# Designing an antibody Fv against glucosamine 6-phosphate N-acetyltransferase

The target was glucosamine 6-phosphate N-acetyltransferase from Rhodosorus marinus: MEAFKVRYMESEDYDRGLFEVLQQLTTSPKVERQVFEKLLEEVKSDGYYHWMVVEVDGLVVGCGSLVVERKLIHSCGLVGHVEDVVVDESVRGKGAGKALIKKLSEKAKEVGCYKAILDCQDDRVPFYEKCDYNRRGAQMALYF

The starting Fv, with heavy (HC) and light (LC) chains each numbered sequentially, was: VH: EVQLQESGPSLVKPSQTLSLTCSVTGDVEFVVAISWIRKFPGNKLEYMGYIFLPRFTNYHPSLKSRISITRDTSKNQYYLQLNSVTTEDTATYYCASGIFSVWGAGTTVTVSS VL: DIVLTQSPATLSVTPGDSVSLSCRASQSVSTSLHWYQQKSHESPRLLIKYASKSMSGIPSRFSGSGSGTDFTLSINSVETEDFGMYFCQQYSVSLSTFGGGTKLEIK

Folding the sequences together gives this model.
Amino acid sequence: MEAFKVRYMESEDYDRGLFEVLQQLTTSPKVERQVFEKLLEEVKSDGYYHWMVVEVDGLVVGCGSLVVERKLIHSCGLVGHVEDVVVDESVRGKGAGKALIKKLSEKAKEVGCYKAILDCQDDRVPFYEKCDYNRRGAQMALYF
Amino acid sequence: EVQLQESGPSLVKPSQTLSLTCSVTGDVEFVVAISWIRKFPGNKLEYMGYIFLPRFTNYHPSLKSRISITRDTSKNQYYLQLNSVTTEDTATYYCASGIFSVWGAGTTVTVSS
Amino acid sequence: DIVLTQSPATLSVTPGDSVSLSCRASQSVSTSLHWYQQKSHESPRLLIKYASKSMSGIPSRFSGSGSGTDFTLSINSVETEDFGMYFCQQYSVSLSTFGGGTKLEIK
Repeated sequence: MEAFKVRYMESEDYDRGLFEVLQQLTTSPKVERQVFEKLLEEVKSDGYYHWMVVEVDGLVVGCGSLVVERKLIHSCGLVGHVEDVVVDESVRGKGAGKALIKKLSEKAKEVGCYKAILDCQDDRVPFYEKCDYNRRGAQMALYF
Repeated sequence: EVQLQESGPSLVKPSQTLSLTCSVTGDVEFVVAISWIRKFPGNKLEYMGYIFLPRFTNYHPSLKSRISITRDTSKNQYYLQLNSVTTEDTATYYCASGIFSVWGAGTTVTVSS
Repeated sequence: DIVLTQSPATLSVTPGDSVSLSCRASQSVSTSLHWYQQKSHESPRLLIKYASKSMSGIPSRFSGSGSGTDFTLSINSVETEDFGMYFCQQYSVSLSTFGGGTKLEIK
């Protein structure tokens, strides 16, 4: 039984609760439909951004991003960056988040990344460890 | 498999508040949104509003001054409250999940003195 | 508000006939248009989502088409169990409306 479906983001997700879920991640205004659709089309053609959603019964309850970084090191290797992960609180602990991270991590491996990395708050470390990530260091930020 | 069942009074007096319950059984963890829809005499359907995830509600503009949709996840129940009813609120009330893939059986409410 | 106009209001047919039911939106809804069947004393049943995507378990004789403002539900070779009401619905988390319905009845 497939309780949660993880799939690529679609333009119709604008009507399926995508921005309502994203508001849990940050206080961002809902963008205009045309702005979202144009950006999504650019991301799909780019090949370095993989925007995915978690769907239940036709509605978006989570989303996340994989960004593929080119490097000079590791024989011009690729690194996947998992970003902007949100899964609604009411479906957390029910496998939706793990399924999302698994799909993003599998995509990173599929496209040739030698690793996938992310940053998270301390209270989220146990969750990502269940997704086979290991704690590696500290995040540093400079706000402008 | 998810099942939905509406319950509440079948008769409500004008100016009172109509309160209905949608009870969810089965695979309850996969219900992330509940909508309320009513069918008037004459087979006209009206979308009333929804609750999506814990904090998102949206109501039909014609009802938003008197409608409230809430949930109790510990009981797997969703509630419709419609204030200041009139005889024009007589209808069969349904709850539906998600993009309306599963509907309850409906409950008929008559508003009359 | 988006108004959905369904036509005809009533469609009388003989089993075996093929029919088309129309739904017109007062403004573009892209493909966010869904079709429901409701038989007497039953709850509505979702047949087609997003204009053309059939739900699991729906007979192949049902199909949907259209985008923008003009949508069609087609039933090839109507069967006796198909008689009842058919509704279109525009769905968005920000706004949803139903059409007035088409009654499909036996001639």

All structures and binding effects here were predicted from computer models, not measured.

Candidate 1. HC A33G left predicted binding essentially unchanged. In CDR-H1, A33 had only grazed L59, on a target strand, and glycine made no steady contact. HC I99 also lost touch with L59. The alanine methyl group apparently contributed little, and the starting design remained the current lead.

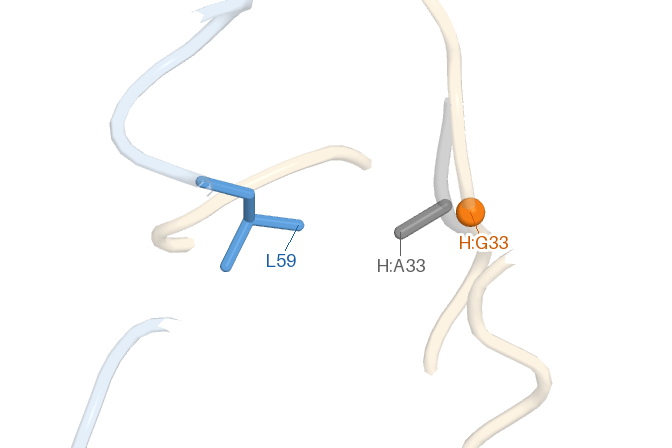
HC A33G beside target L59, with the old side chain gray, the new one orange and target residues blue. Only one of the repeated predictions is pictured each time, with dashes for its possible hydrogen bonds; the text goes by what most predictions agree on, which may be fewer bonds.

Candidate 2. With HC L53K/LC Y91R, the modelled interaction got much weaker. L53 in CDR-H2 had rested against target D88, and Y91 in CDR-L3 against target L59. The variant could not be placed reliably, so its contacts were unknown. A charged arginine may have suited the nonpolar L59 poorly, but either change could have been responsible.

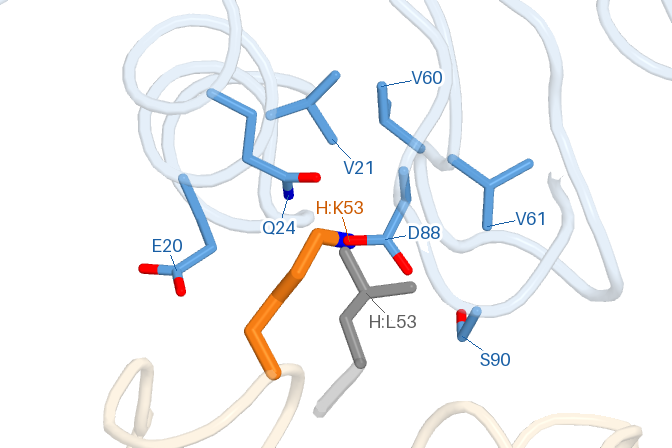
HC L53K among target residues including V61, D88 and S90.

Candidate 3. HC D27N/G98K/S101K was far less likely to bind, by the model. D27 had made no steady contact, while in CDR-H3 the G98 backbone and S101 had hydrogen-bonded to D57 in a target loop. No dependable binding arrangement emerged. Lysines might seem natural partners for an aspartate, but their length may have crowded this close approach.

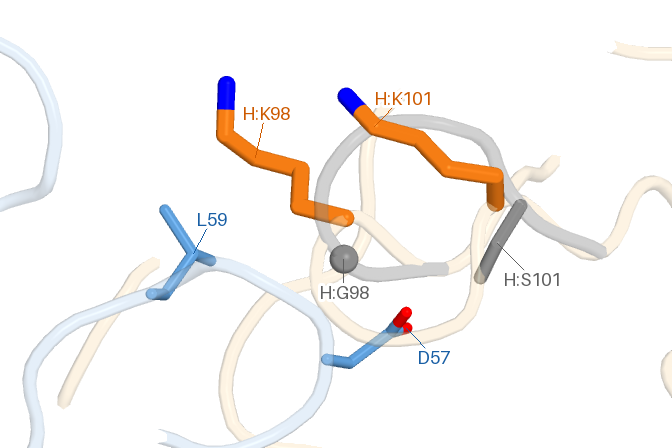
HC G98K/S101K laid onto the earlier design's pose, near target D57 and L59.

Candidate 4. Predicted binding was sharply reduced by HC F52P/L53I with LC S92A. F52 had covered target G17 and L59, L53 had touched target D88, and S92 had hydrogen-bonded to target D15. The variant's position was uncertain. Losing an aromatic ring, constraining the backbone with proline and removing a hydroxyl were all plausible costs.

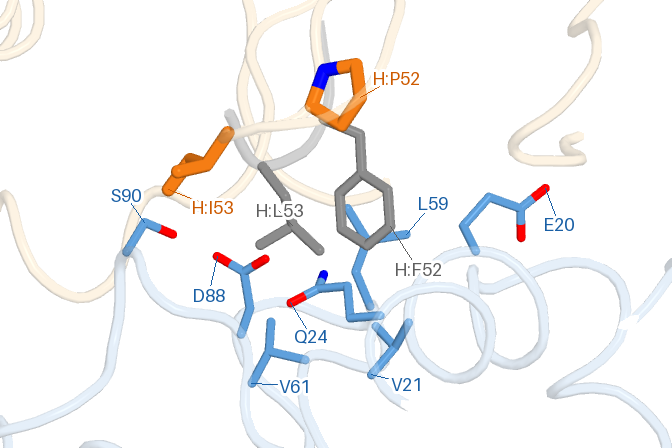
HC F52P/L53I laid onto the earlier design's pose, near target E20, L59, V61 and D88.

Candidate 5. HC E29A/F52H/L53I made the modelled interaction much weaker. E29 in CDR-H1 had lain against target K94, while F52 and L53 had met target G17, L59 and D88. The model settled on no trustworthy complex. Histidine is smaller and more polar than phenylalanine and may have covered L59 less well, although L53I was again present and could have mattered too.

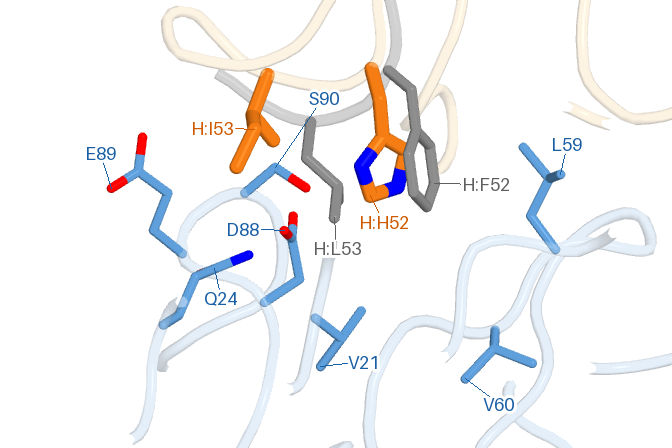
HC F52H/L53I near target V21, Q24, L59 and D88.

Candidate 6. After HC I99L, the design was about as likely to bind, by the model. Leucine kept this CDR-H3 position's contacts with target G58 and L59 but lost the backbone hydrogen bond to target D57. HC E29 also parted from target K94. Neither lost contact seemed essential, and the change was not kept.

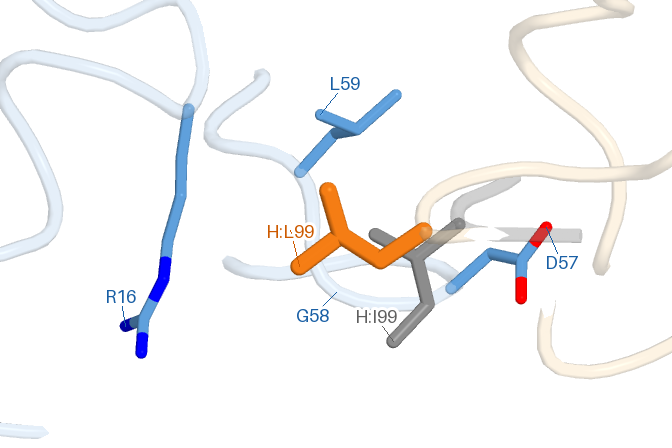
HC I99L beside target R16, D57, G58 and L59.

Candidate 7. HC F52L/G98E greatly reduced predicted binding. The original residues had supplied a ring over target G17 and L59 and a backbone hydrogen bond to target D57, and the variant had no reliable placement. Glutamate may have added unwelcome bulk and charge beside D57, or leucine may have been a poor substitute for the flat ring.

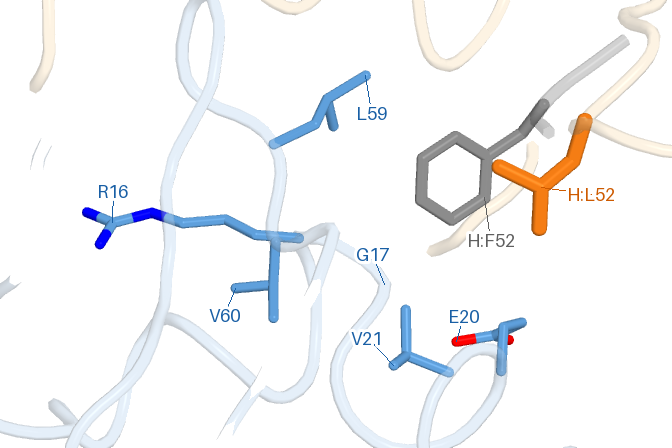
HC F52L laid onto the earlier design's pose, near target G17, E20 and L59.

Candidate 8. The modelled interaction got far weaker with HC F56P/S101D. F56 in CDR-H2 had leaned on E20 in a target helix, and S101 had hydrogen-bonded to target D57. Where the variant sat was unclear. Proline could have distorted the loop, and aspartate could have repelled D57, but this pairing could not distinguish the two.

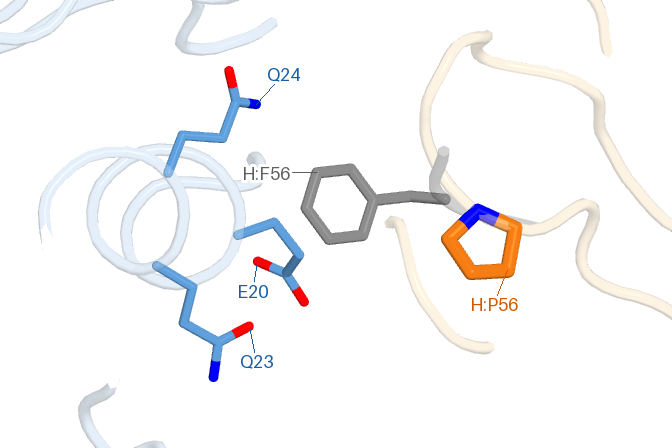
HC F56P near target E20, Q23 and Q24.

Candidate 9. HC F56H/LC T31N was less likely to bind, by the model. Histidine still touched target E20. In CDR-L1, asparagine turned a faint contact with target E12 into a closer, hydrogen-bonded one, while HC S97 lost its hydrogen bond to target D57. That loss or the smaller ring may have outweighed the gain, and the starting design stayed ahead.

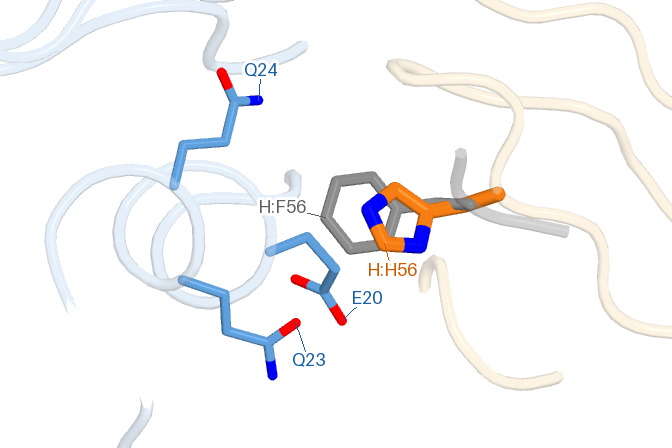
HC F56H near target E20, Q23 and Q24.

Candidate 10. HC F30R/LC Y91F improved predicted binding. In CDR-H1, arginine kept phenylalanine's contact with target A3 and added a hydrogen bond to its backbone. LC F91 stayed against target L59, a nonpolar partner with no use for the tyrosine hydroxyl, and LC S32 settled against target D15. Either change could have helped, and both were carried forward in the current lead.

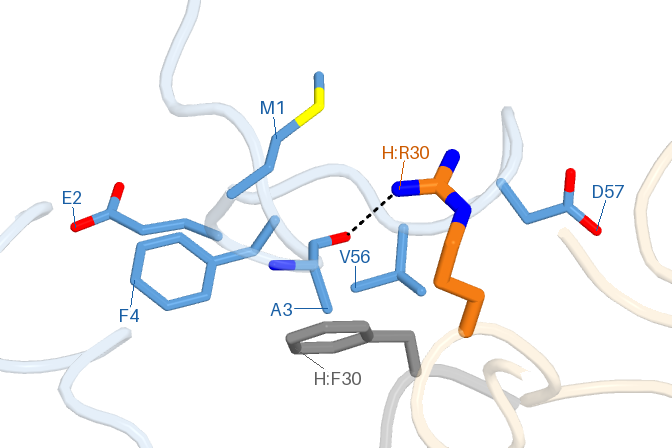
HC F30R near target residues including M1, E2 and A3.

Candidate 11. Predicted binding was about the same with LC V93I. The backbone hydrogen bond from this CDR-L3 position to target D15 survived, while its other contacts shifted from target R16 and G17 to D15 and L59. This looked like an even trade, and the current lead kept valine.

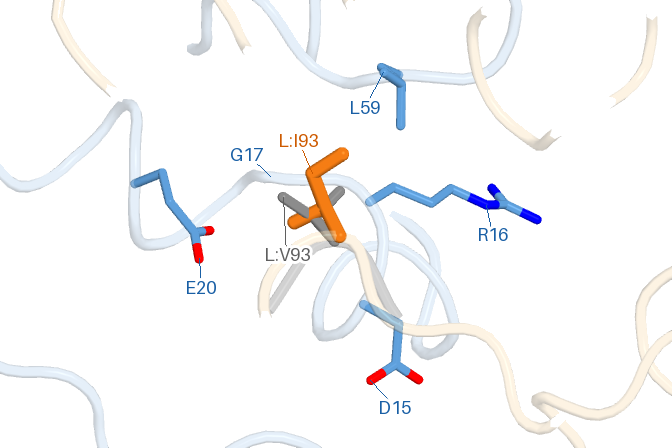
LC V93I near target D15, R16, G17 and L59.

Candidate 12. With HC V32F/R55S, the design was much less likely to bind, by the model. V32 in CDR-H1 had nestled against the target's nonpolar strand residues V56, L59 and V61. R55 in CDR-H2 had touched target Q24 in the current lead. No credible complex was found. Phenylalanine may have been too large for the valine's site, and serine lacked arginine's reach and charge.

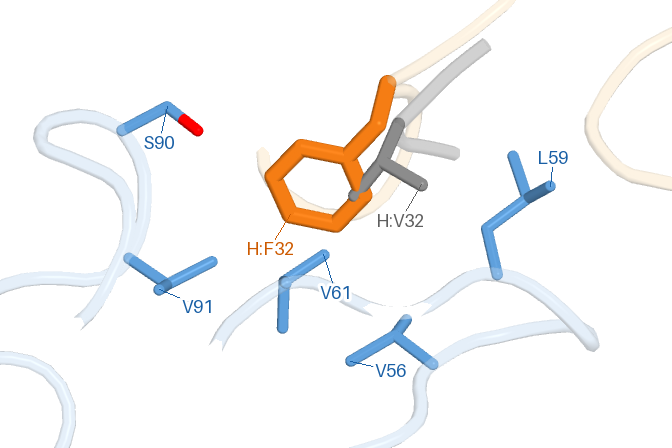
HC V32F against target V56, L59 and V61.

Candidate 13. HC R30Y/P54N left the modelled interaction about as strong as before. Tyrosine retained the contact with target A3 without the hydrogen bond, and asparagine only brushed target S90, where the CDR-H2 proline had rested. HC I99 regained its backbone hydrogen bond to target D57, while LC S32 eased away from target D15. These shifts may have cancelled, and neither change was kept.

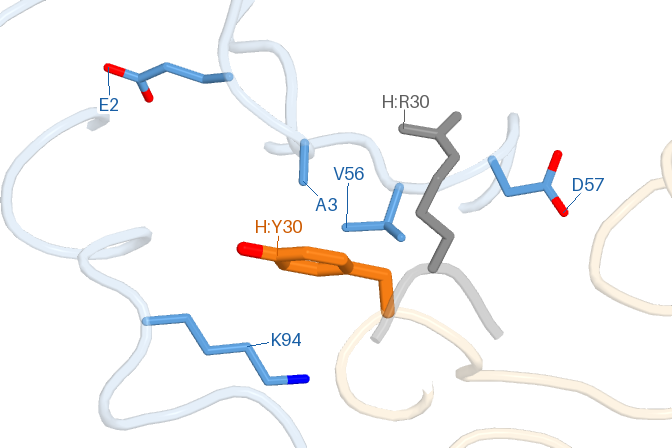
HC R30Y near target E2, A3, V56 and D57.

Candidate 14. HC S97K reduced predicted binding. In the current lead, this CDR-H3 serine had scarcely reached target D57, whereas lysine formed a salt bridge with it. However, LC S32 and Y50 lost close contact with target D15 and E12, respectively, although LC K53 also moved away from the like-charged target R16. The salt bridge may have come at the expense of the LC's fit, and the current lead stood.

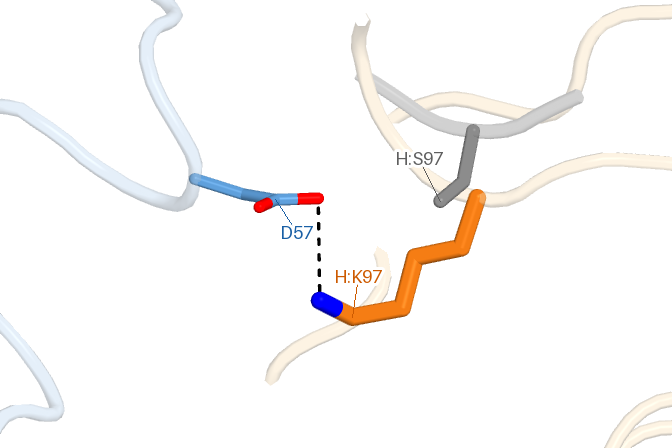
HC S97K beside target D57.

Candidate 15. The modelled interaction got stronger with HC N58G/S97K and LC V93I. K97 lay against target D57 and formed the salt bridge, while HC G98 and S101 lost their hydrogen bonds to it. I93 kept the backbone bond to target D15 and traded target R16 and G17 for L59. HC position 58, in CDR-H2, made no steady contact before or after. Since neither S97K nor V93I had helped alone, glycine may have let the loops adjust, or the changes may have worked only together. All were carried forward in the current lead.

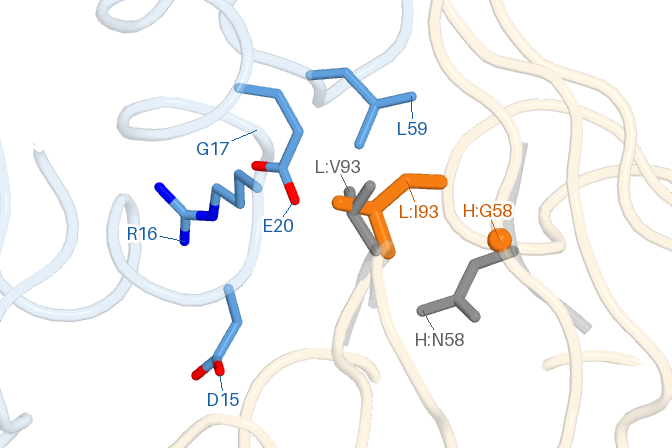
LC V93I and HC N58G, with target D15, R16, G17, E20 and L59.

Candidate 16. HC S101D made the design more likely to bind, by the model. Serine had by then only skimmed target D57, and aspartate put a like charge near it, so the contacts did not explain the gain. Unlike in candidate 8, HC F56 was intact, and HC K97 was present and perhaps offset the charge. The change was kept.

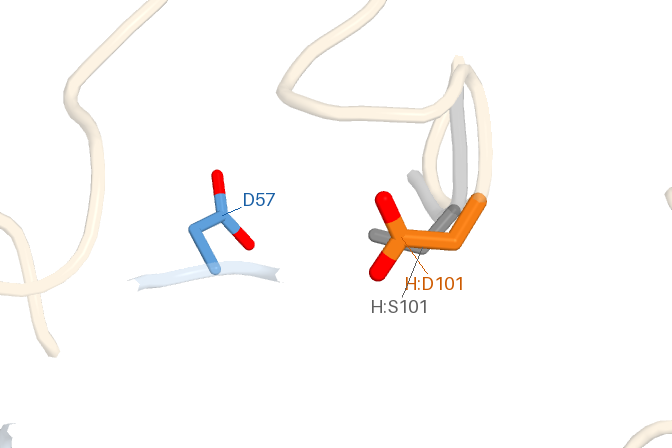
HC S101D beside target D57.

Candidate 16 was the best design overall. It carried HC F30R/N58G/S97K/S101D and LC Y91F/V93I, its interface was modelled with confidence, and its predicted binding was greatly improved over the start.

Its sequence was: VH: EVQLQESGPSLVKPSQTLSLTCSVTGDVERVVAISWIRKFPGNKLEYMGYIFLPRFTGYHPSLKSRISITRDTSKNQYYLQLNSVTTEDTATYYCAKGIFDVWGAGTTVTVSS VL: DIVLTQSPATLSVTPGDSVSLSCRASQSVSTSLHWYQQKSHESPRLLIKYASKSMSGIPSRFSGSGSGTDFTLSINSVETEDFGMYFCQQFSISLSTFGGGTKLEIK

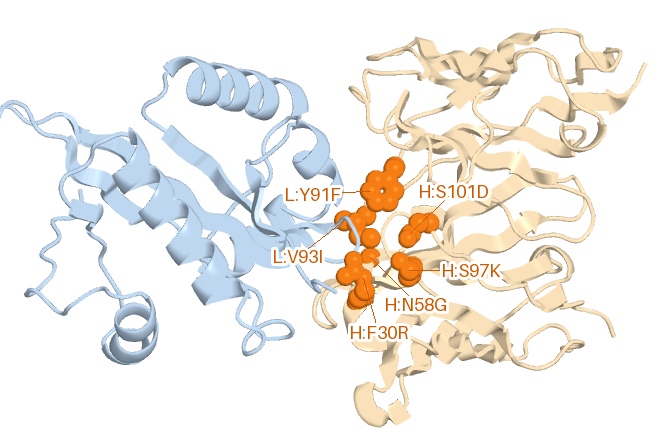
The final complex, with the target pale blue, the binder pale orange and side chains differing from the start as orange spheres.

Against this target, the predictions favored nonpolar cover for the patch around L59. Compact HC V32 met target V56, L59 and V61, while aromatic HC F52 and LC F91 joined LC I93 on L59. HC L53 lay against target V61 and D88, and aromatic HC F56 against target E20. HC position 99, beside target G58, accepted isoleucine or leucine.

Around that patch, the predictions favored polar and positive partners for a largely acidic surface. Target D15 took hydrogen bonds from LC S32 and the LC I93 backbone, while LC S30, T31 and Y50 bonded to target E37, E12 and R16, respectively. HC R55 formed salt bridges with target D88 and E89, and HC R30 reached the backbone of target E2. HC K97 paired with target D57, but was part of a gain only alongside HC N58G and LC V93I. Aspartate was then preferred over serine at HC position 101.

The predictions disfavored designs that replaced HC F52, L53 or F56, enlarged HC V32 or G98, shortened HC R55, or put a charge at LC position 91. Each was tested only alongside other changes, so these are cautions rather than isolated effects. Charge matching alone was a poor guide: a new salt bridge could accompany weaker predicted binding, so each change needed judging across both chains.